Interviewer: The target is a MafI family immunity protein from Bifidobacterium, with this sequence: MTLEELTTLAKRCLEVVKNVDEDIEDYVSDDLTAGEPEYAIASMLDVAYSHPELYARFPDEVYELAKDSDYPVIHRYLDLLEKNRAR

The starting minibinder is: MSEEEKEGVKNLFVFLRKQYWKVRNEAREEGKAETKEFLQIEKEADELLAKILKAMNEKKYEEAAKNLEKLVKVLSR

Computed backbone of the complex, before any changes:
């Protein structure tokens, strides 16, 4: 995925987590401004650890990235994404 | 380990994840984010986070706590 596509995906993920953590919008905004959308997505997957029902609400593209070992900071969430998604 | 101790491990994980974000942001603001020294910090932190997450997913909270202690040291450099 391109940097632009990853940034758009990160913004979509924000709708999943924006109301469950007071800092996440700032973390994501700073990471996206720095051109680090993979870390922005990882930060949102971290927030979901405390709210595992949210893993099913992440876009399918996040699950596809988690299967890709070229995205190691997202790849580490593959098990949580698989265990907590509705089919 | 007690339920309170398990919750403490989870809370420390959440805290250190946020601390890691702050450390990365500070490195960017200071112009250090692409130095060899900081790239090594990121590599070690990301490797520890993967181990911590795997341990917690397997309910090995004592193993997770040991790696969280290592992460504290990495983020203090």
């Amino acid at each position: 995925m391109t940097l632009e596509e990853l940034t758009t995906l990160a913004k979509r993920c924000l709708e999943v987590v924006k109301n469950v953590d007071e800092d996440i919008e700032d973390y994501v905004s700073d990471d996206l401004t720095a051109g680090e959308p993979e870390y922005a997505i990882a930060s949102m997957l971290d927030v979901a650890y405390s709210h595992p029902e949210l893993y099913a609400r992440f876009p399918d593209e996040v699950y596809e990235l988690a299967k890709d070992s070229d995205y190691p900071v997202i790849h580490r969430y593959l098990d949580l994404l698989e265990k907590n998604r509705a089919r | 380990m007690s339920e309170e101790e398990k919750e403490g491990v989870k809370n420390l994980f959440v805290f250190l994840r946020k601390q890691y974000w702050k450390v990365r942001n500070e490195a960017r603001e200071e112009g250090k984010a692409e130095t060899k020294e900081f790239l090594q910090i990121e590599k070690e932190a990301d490797e520890l986070l993967a181990k911590i997450l795997k341990a917690m997913n397997e309910k090995k909270y004592e193993e997770a706590a040991k790696n969280l202690e290592k992460l504290v040291k990495v983020l203090s450099r």

Designer: All structures and shifts in binding here are computed, and none is confirmed by measurement.

Interviewer: What does R28K do to the binder?

Designer: Predicted affinity decreases. Like the arginine, Lys28 on the first helix forms salt bridges with the target's Asp31 and Glu36 and rests against Ala34, so the contacts don't explain the loss.

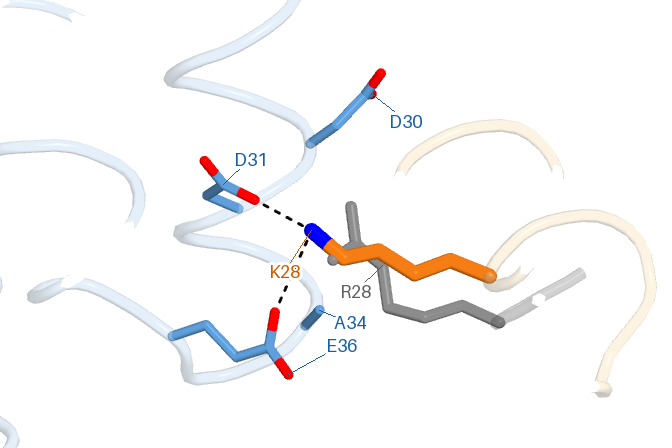
R28K, with the old side chain gray, the new one orange, and target residues Asp30, Asp31, Ala34 and Glu36 blue. These views use one predicted model apiece and draw its polar contacts as dashes; the text follows the consensus of the predictions, so the two can differ.

Interviewer: And N25K together with R28K?

Designer: That is a better predicted binder and becomes the working design. On the first helix, Asn25 only grazes the target's Asp30, whereas Lys25 lies against both Asp30 and Tyr27. Lys28 also adds a salt bridge to Asp30. Since R28K alone loses ground, N25K makes the difference, probably because a long, positive side chain suits an aromatic ring bordered by acids.

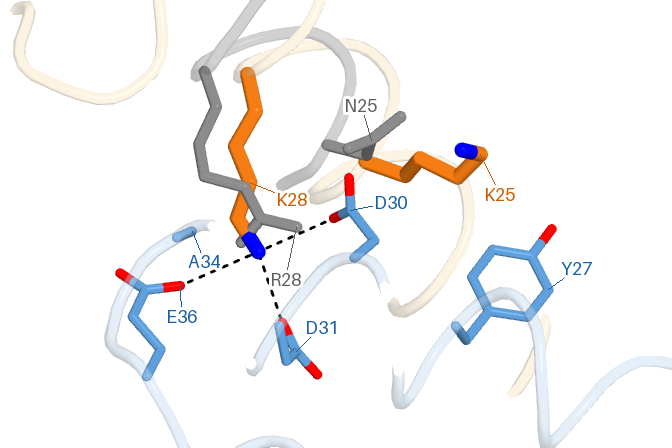
N25K and R28K beside target residues Tyr27, Asp30, Asp31, Ala34 and Glu36.

Interviewer: What about R24M, on the same helix?

Designer: Predicted affinity decreases sharply. Arg24 pairs with the target's Asp31 and Glu36 and leans on Tyr39. Methionine holds no lasting contact, and the binder shifts position, suggesting that those salt bridges anchor it.

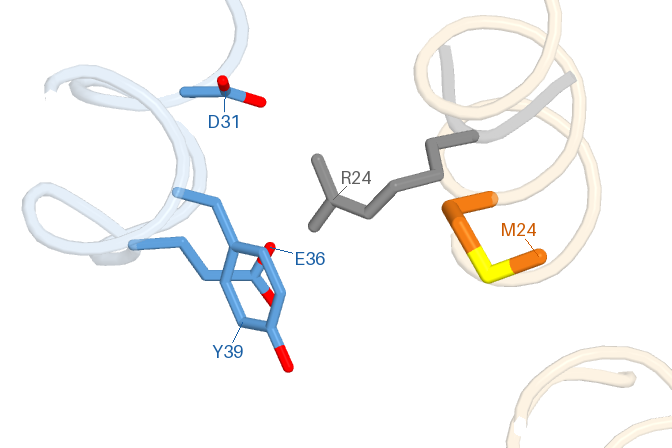
R24M with target residues Asp31, Glu36 and Tyr39.

Interviewer: How does Y20F fare?

Designer: Predicted affinity is essentially unchanged, so Tyr20 stays. This first-helix tyrosine only brushes the target's Tyr39. Phenylalanine settles against that ring, as does the binder's Glu42, but its Trp21 loses a hydrogen bond to target Ser43 and its Leu53 leaves target Leu80. These effects may cancel.

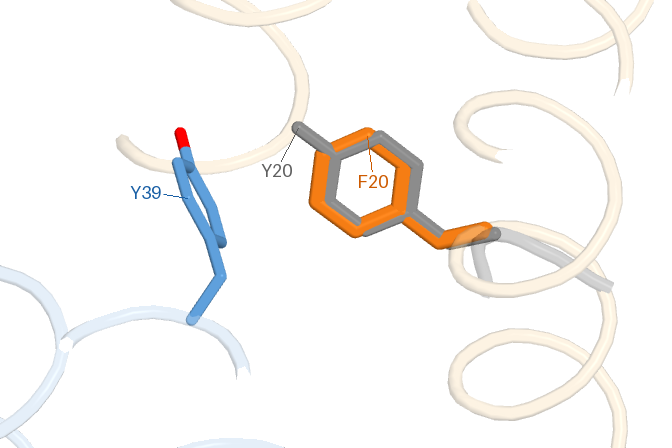
Y20F beside the target's Tyr39.

Interviewer: And nearby, K22T?

Designer: It is a poorer predicted binder. Lys22 hardly reaches the target's Tyr27, while threonine forms a hydrogen bond with it. That apparent gain leaves the decline unexplained.

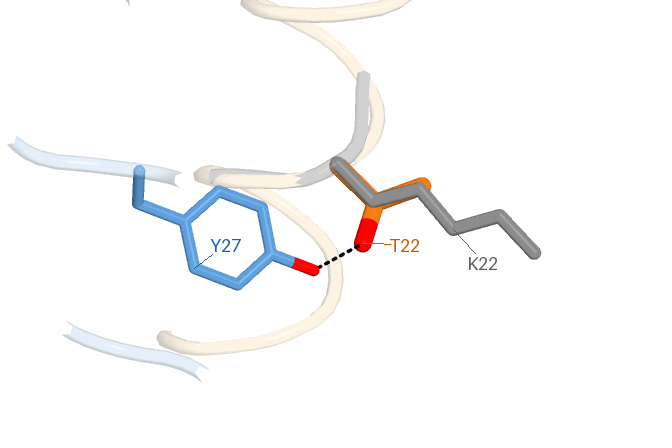
K22T beside the target's Tyr27.

Interviewer: What happens when Y20F is paired with N57T?

Designer: There is a large decrease in predicted affinity. On the second helix, Asn57 sits against the target's Leu80, whereas threonine just skims Lys83. Phe20 has no stable contact. The binder also loses Trp21's hydrogen bond to target Asp46 and Leu49's contact with target Arg76. Y20F alone is neutral, so the cost may be particular to this combination.

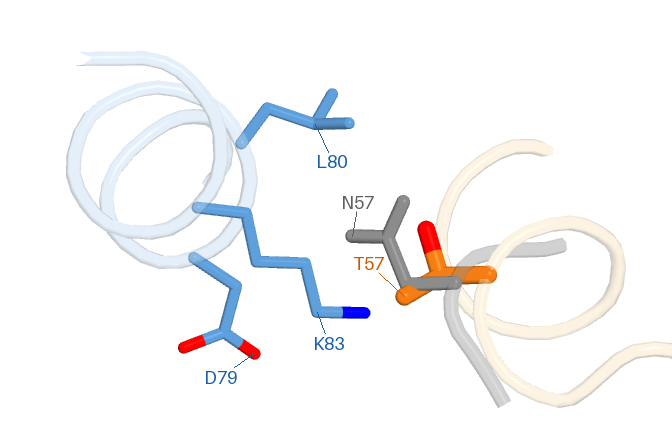
N57T with target residues Asp79, Leu80 and Lys83.

Interviewer: Back at position 22, what does K22M give?

Designer: Predicted affinity holds level, and the change is not kept. Methionine, like lysine, only grazes the target's Tyr27. The charge seems dispensable, and threonine's cost might reflect how poorly its branched side chain suits a helix.

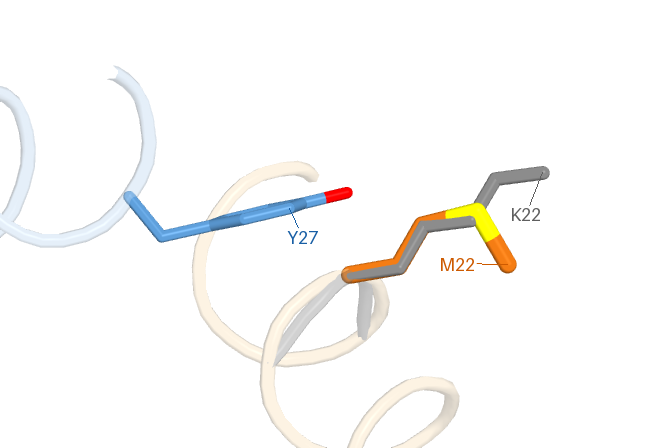
K22M beside the target's Tyr27.

Interviewer: How about R24Y with L49E?

Designer: This variant is a far poorer predicted binder. Tyr24 still meets the target's Tyr39, but offers a hydrogen bond to Glu36 in place of the salt bridges to Asp31 and Glu36. On the second helix, Glu49 forms a salt bridge with target Arg76, where leucine simply rests against it. Losing Arg24 is a plausible cause, given R24M, though this variant cannot separate the changes.

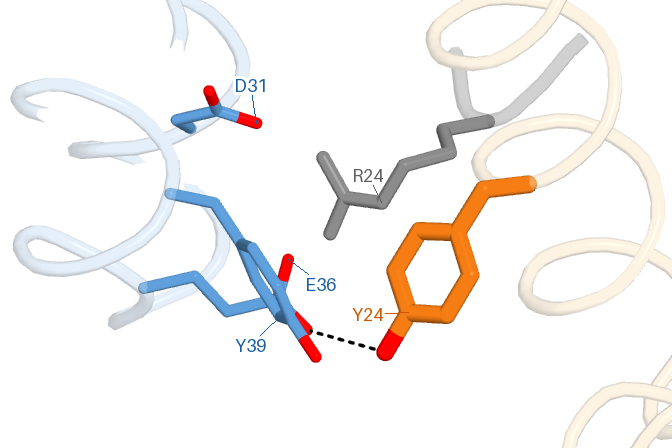
R24Y with target residues Asp31, Glu36 and Tyr39.

Interviewer: What does D46Q do on the binder's second helix?

Designer: Predicted affinity decreases steeply. The binder's Asp46 lies against the target's Tyr39, hydrogen-bonds to it and forms a salt bridge with Arg76. Glutamine manages only a hydrogen bond to Arg76. A short, negative side chain seems well suited to engaging both.

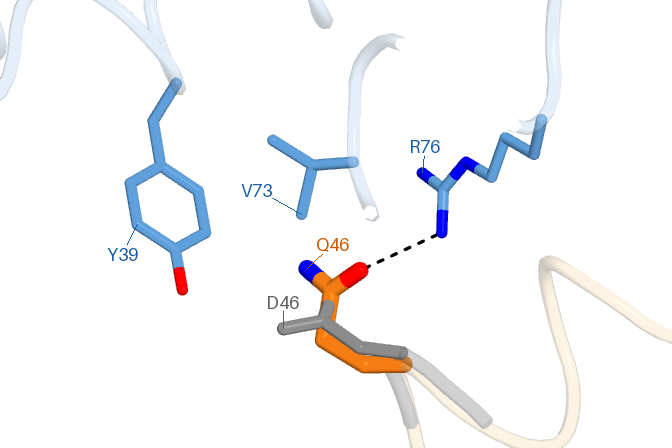
D46Q with target residues Tyr39, Val73 and Arg76.

Interviewer: And R24Y combined with D46E?

Designer: The result is a much poorer predicted binder. It replaces both Arg24, which grips the target's Asp31 and Glu36, and the aspartate that holds target Tyr39 and Arg76. The binder cannot be placed reliably, so there are no new contacts to interpret, and the glutamate's own effect is unknown.

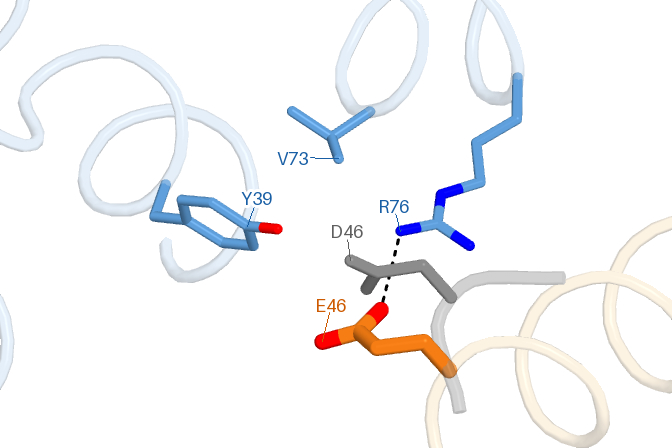
D46E with target residues Tyr39, Val73 and Arg76.

Interviewer: What comes of E42I, on the second helix?

Designer: Predicted affinity decreases. Glu42 sits near the target's Glu36, also negative, so removing its charge might seem helpful. But isoleucine scarcely touches target Tyr39, the binder's Asp46 stops packing against that ring, and its Lys18 loses a salt bridge to target Asp23. The losses may outweigh any relief from repulsion.

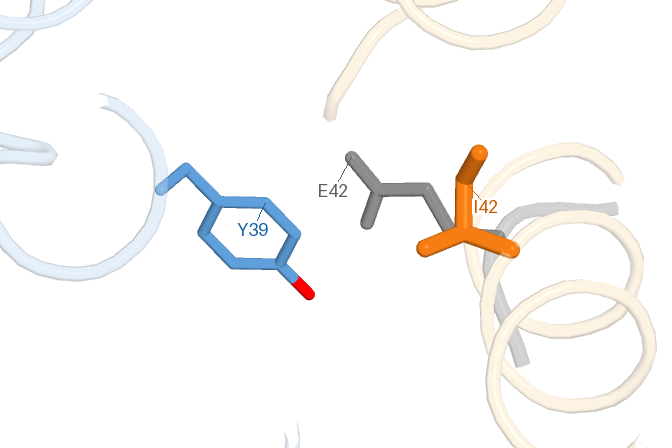
E42I beside the target's Tyr39.

Interviewer: How do F13L and N57T do together?

Designer: Predicted affinity stays about the same, and neither is kept. Leu13, on the first helix, covers the target's Tyr49 as phenylalanine does. Thr57 trades asparagine's packing against target Leu80 for faint contact with Asp79 and Leu80. N57T is therefore tolerated here, unlike alongside Y20F.

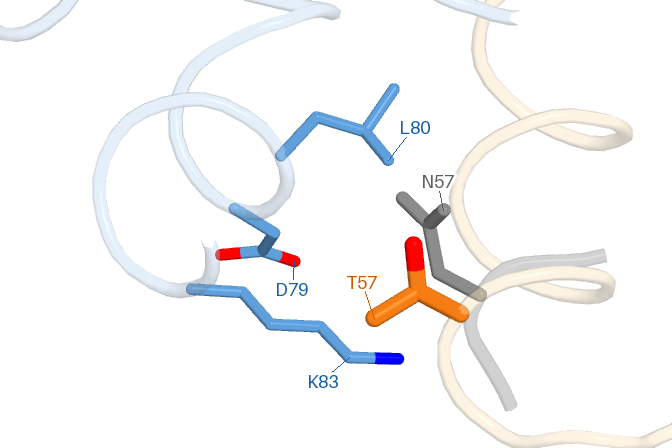
N57T with target residues Asp79, Leu80 and Lys83.

Interviewer: What about R17L, on the first helix?

Designer: Predicted affinity increases greatly, and this becomes the working design. Arg17 lies against the target's Asp46 and hydrogen-bonds to its backbone. Leucine keeps only the packing, and contacts elsewhere disappear, including binder Lys18's salt bridge to target Asp23, so contacts alone don't explain the gain. Perhaps a compact, nonpolar side chain is cheaper to bury here than a charged one.

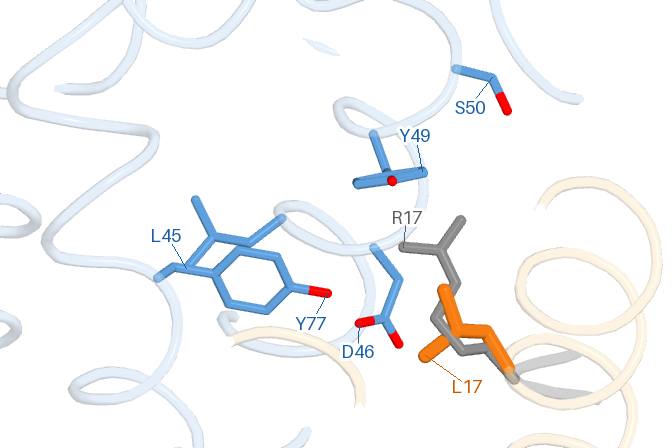
R17L among target residues Leu45, Asp46, Tyr49, Ser50 and Tyr77.

Interviewer: From there, what do R24F and L49Q give?

Designer: They make a far poorer predicted binder. Phe24 gives up arginine's hold on the target's Asp31, Glu36 and Tyr39, and the binder's Lys28 loses its bridge to target Asp30. Gln49 stays against target Arg76 and adds a hydrogen bond. The contacts point toward position 24 without proving it responsible.

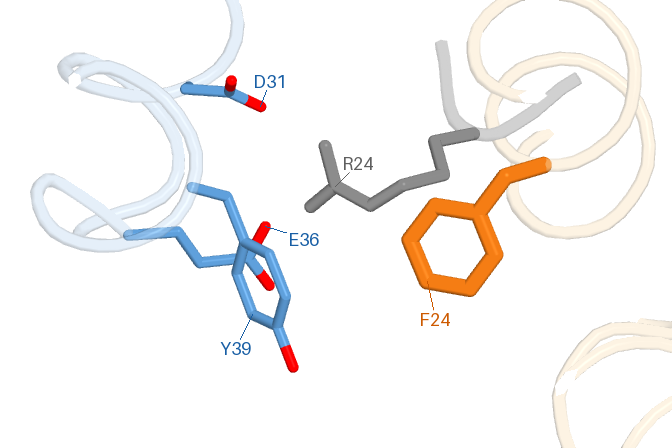
R24F with target residues Asp31, Glu36 and Tyr39.

Interviewer: And L49Q alone?

Designer: Predicted affinity hardly moves, so Leu49 stays. Glutamine gains the hydrogen bond to the target's Arg76, but the binder's Asp46 loses its salt bridge to that residue, possibly an even trade. This implicates R24F in the previous loss.

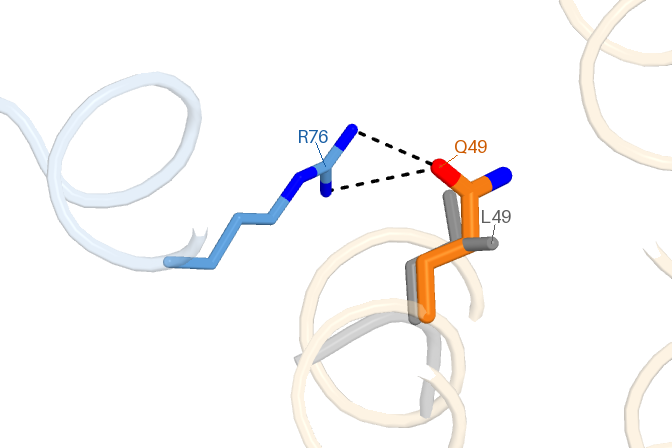
L49Q beside the target's Arg76.

Interviewer: What does R24K do?

Designer: Predicted affinity decreases, though less than with methionine. Lysine keeps the charge, yet misses the target's Asp31 and Glu36 and only brushes Tyr39. Arginine's longer reach and broad guanidinium group probably matter too.

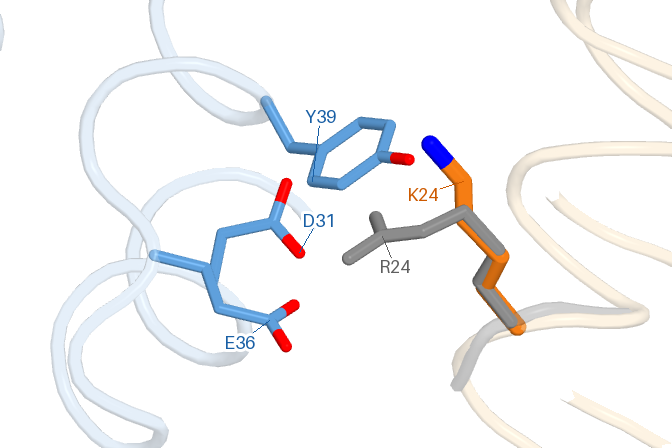
R24K with target residues Asp31, Glu36 and Tyr39.

Interviewer: Which design is best overall?

Designer: The one carrying R17L, N25K and R28K, a far better predicted binder than the start, with a confidently modelled interface: MSEEEKEGVKNLFVFLLKQYWKVRKEAKEEGKAETKEFLQIEKEADELLAKILKAMNEKKYEEAAKNLEKLVKVLSR

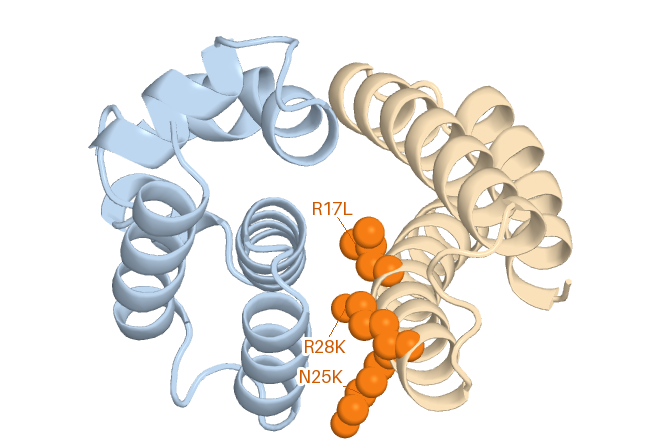
The final complex, with the target pale blue, the binder pale orange, and the R17L, N25K and R28K side chains as orange spheres.

Interviewer: So what does this target want from a binder?

Designer: The predictions favor positive side chains facing the target's Asp30, Asp31 and Glu36: arginine specifically at binder position 24, and lysine at 25 alongside Lys28, though R28K is no gain alone. They favor leucine over arginine at 17, and aspartate at 46 to meet target Tyr39 and Arg76.

Large hydrophobic side chains supply much of the remaining interface. The binder's Trp21 nestles among target Ile24, Tyr27, Ser43, Asp46 and Val47, and its Leu53 meets target Tyr49, Arg76, Tyr77 and Leu80, although no variant tests either position. Binder Phe13 and Leu49 cover target Tyr49 and Arg76, respectively, and appear to allow some substitution.

The predictions argue against replacing the binder's Arg24, putting glutamine at 46, threonine at 22 or isoleucine at 42, and combining Y20F with N57T.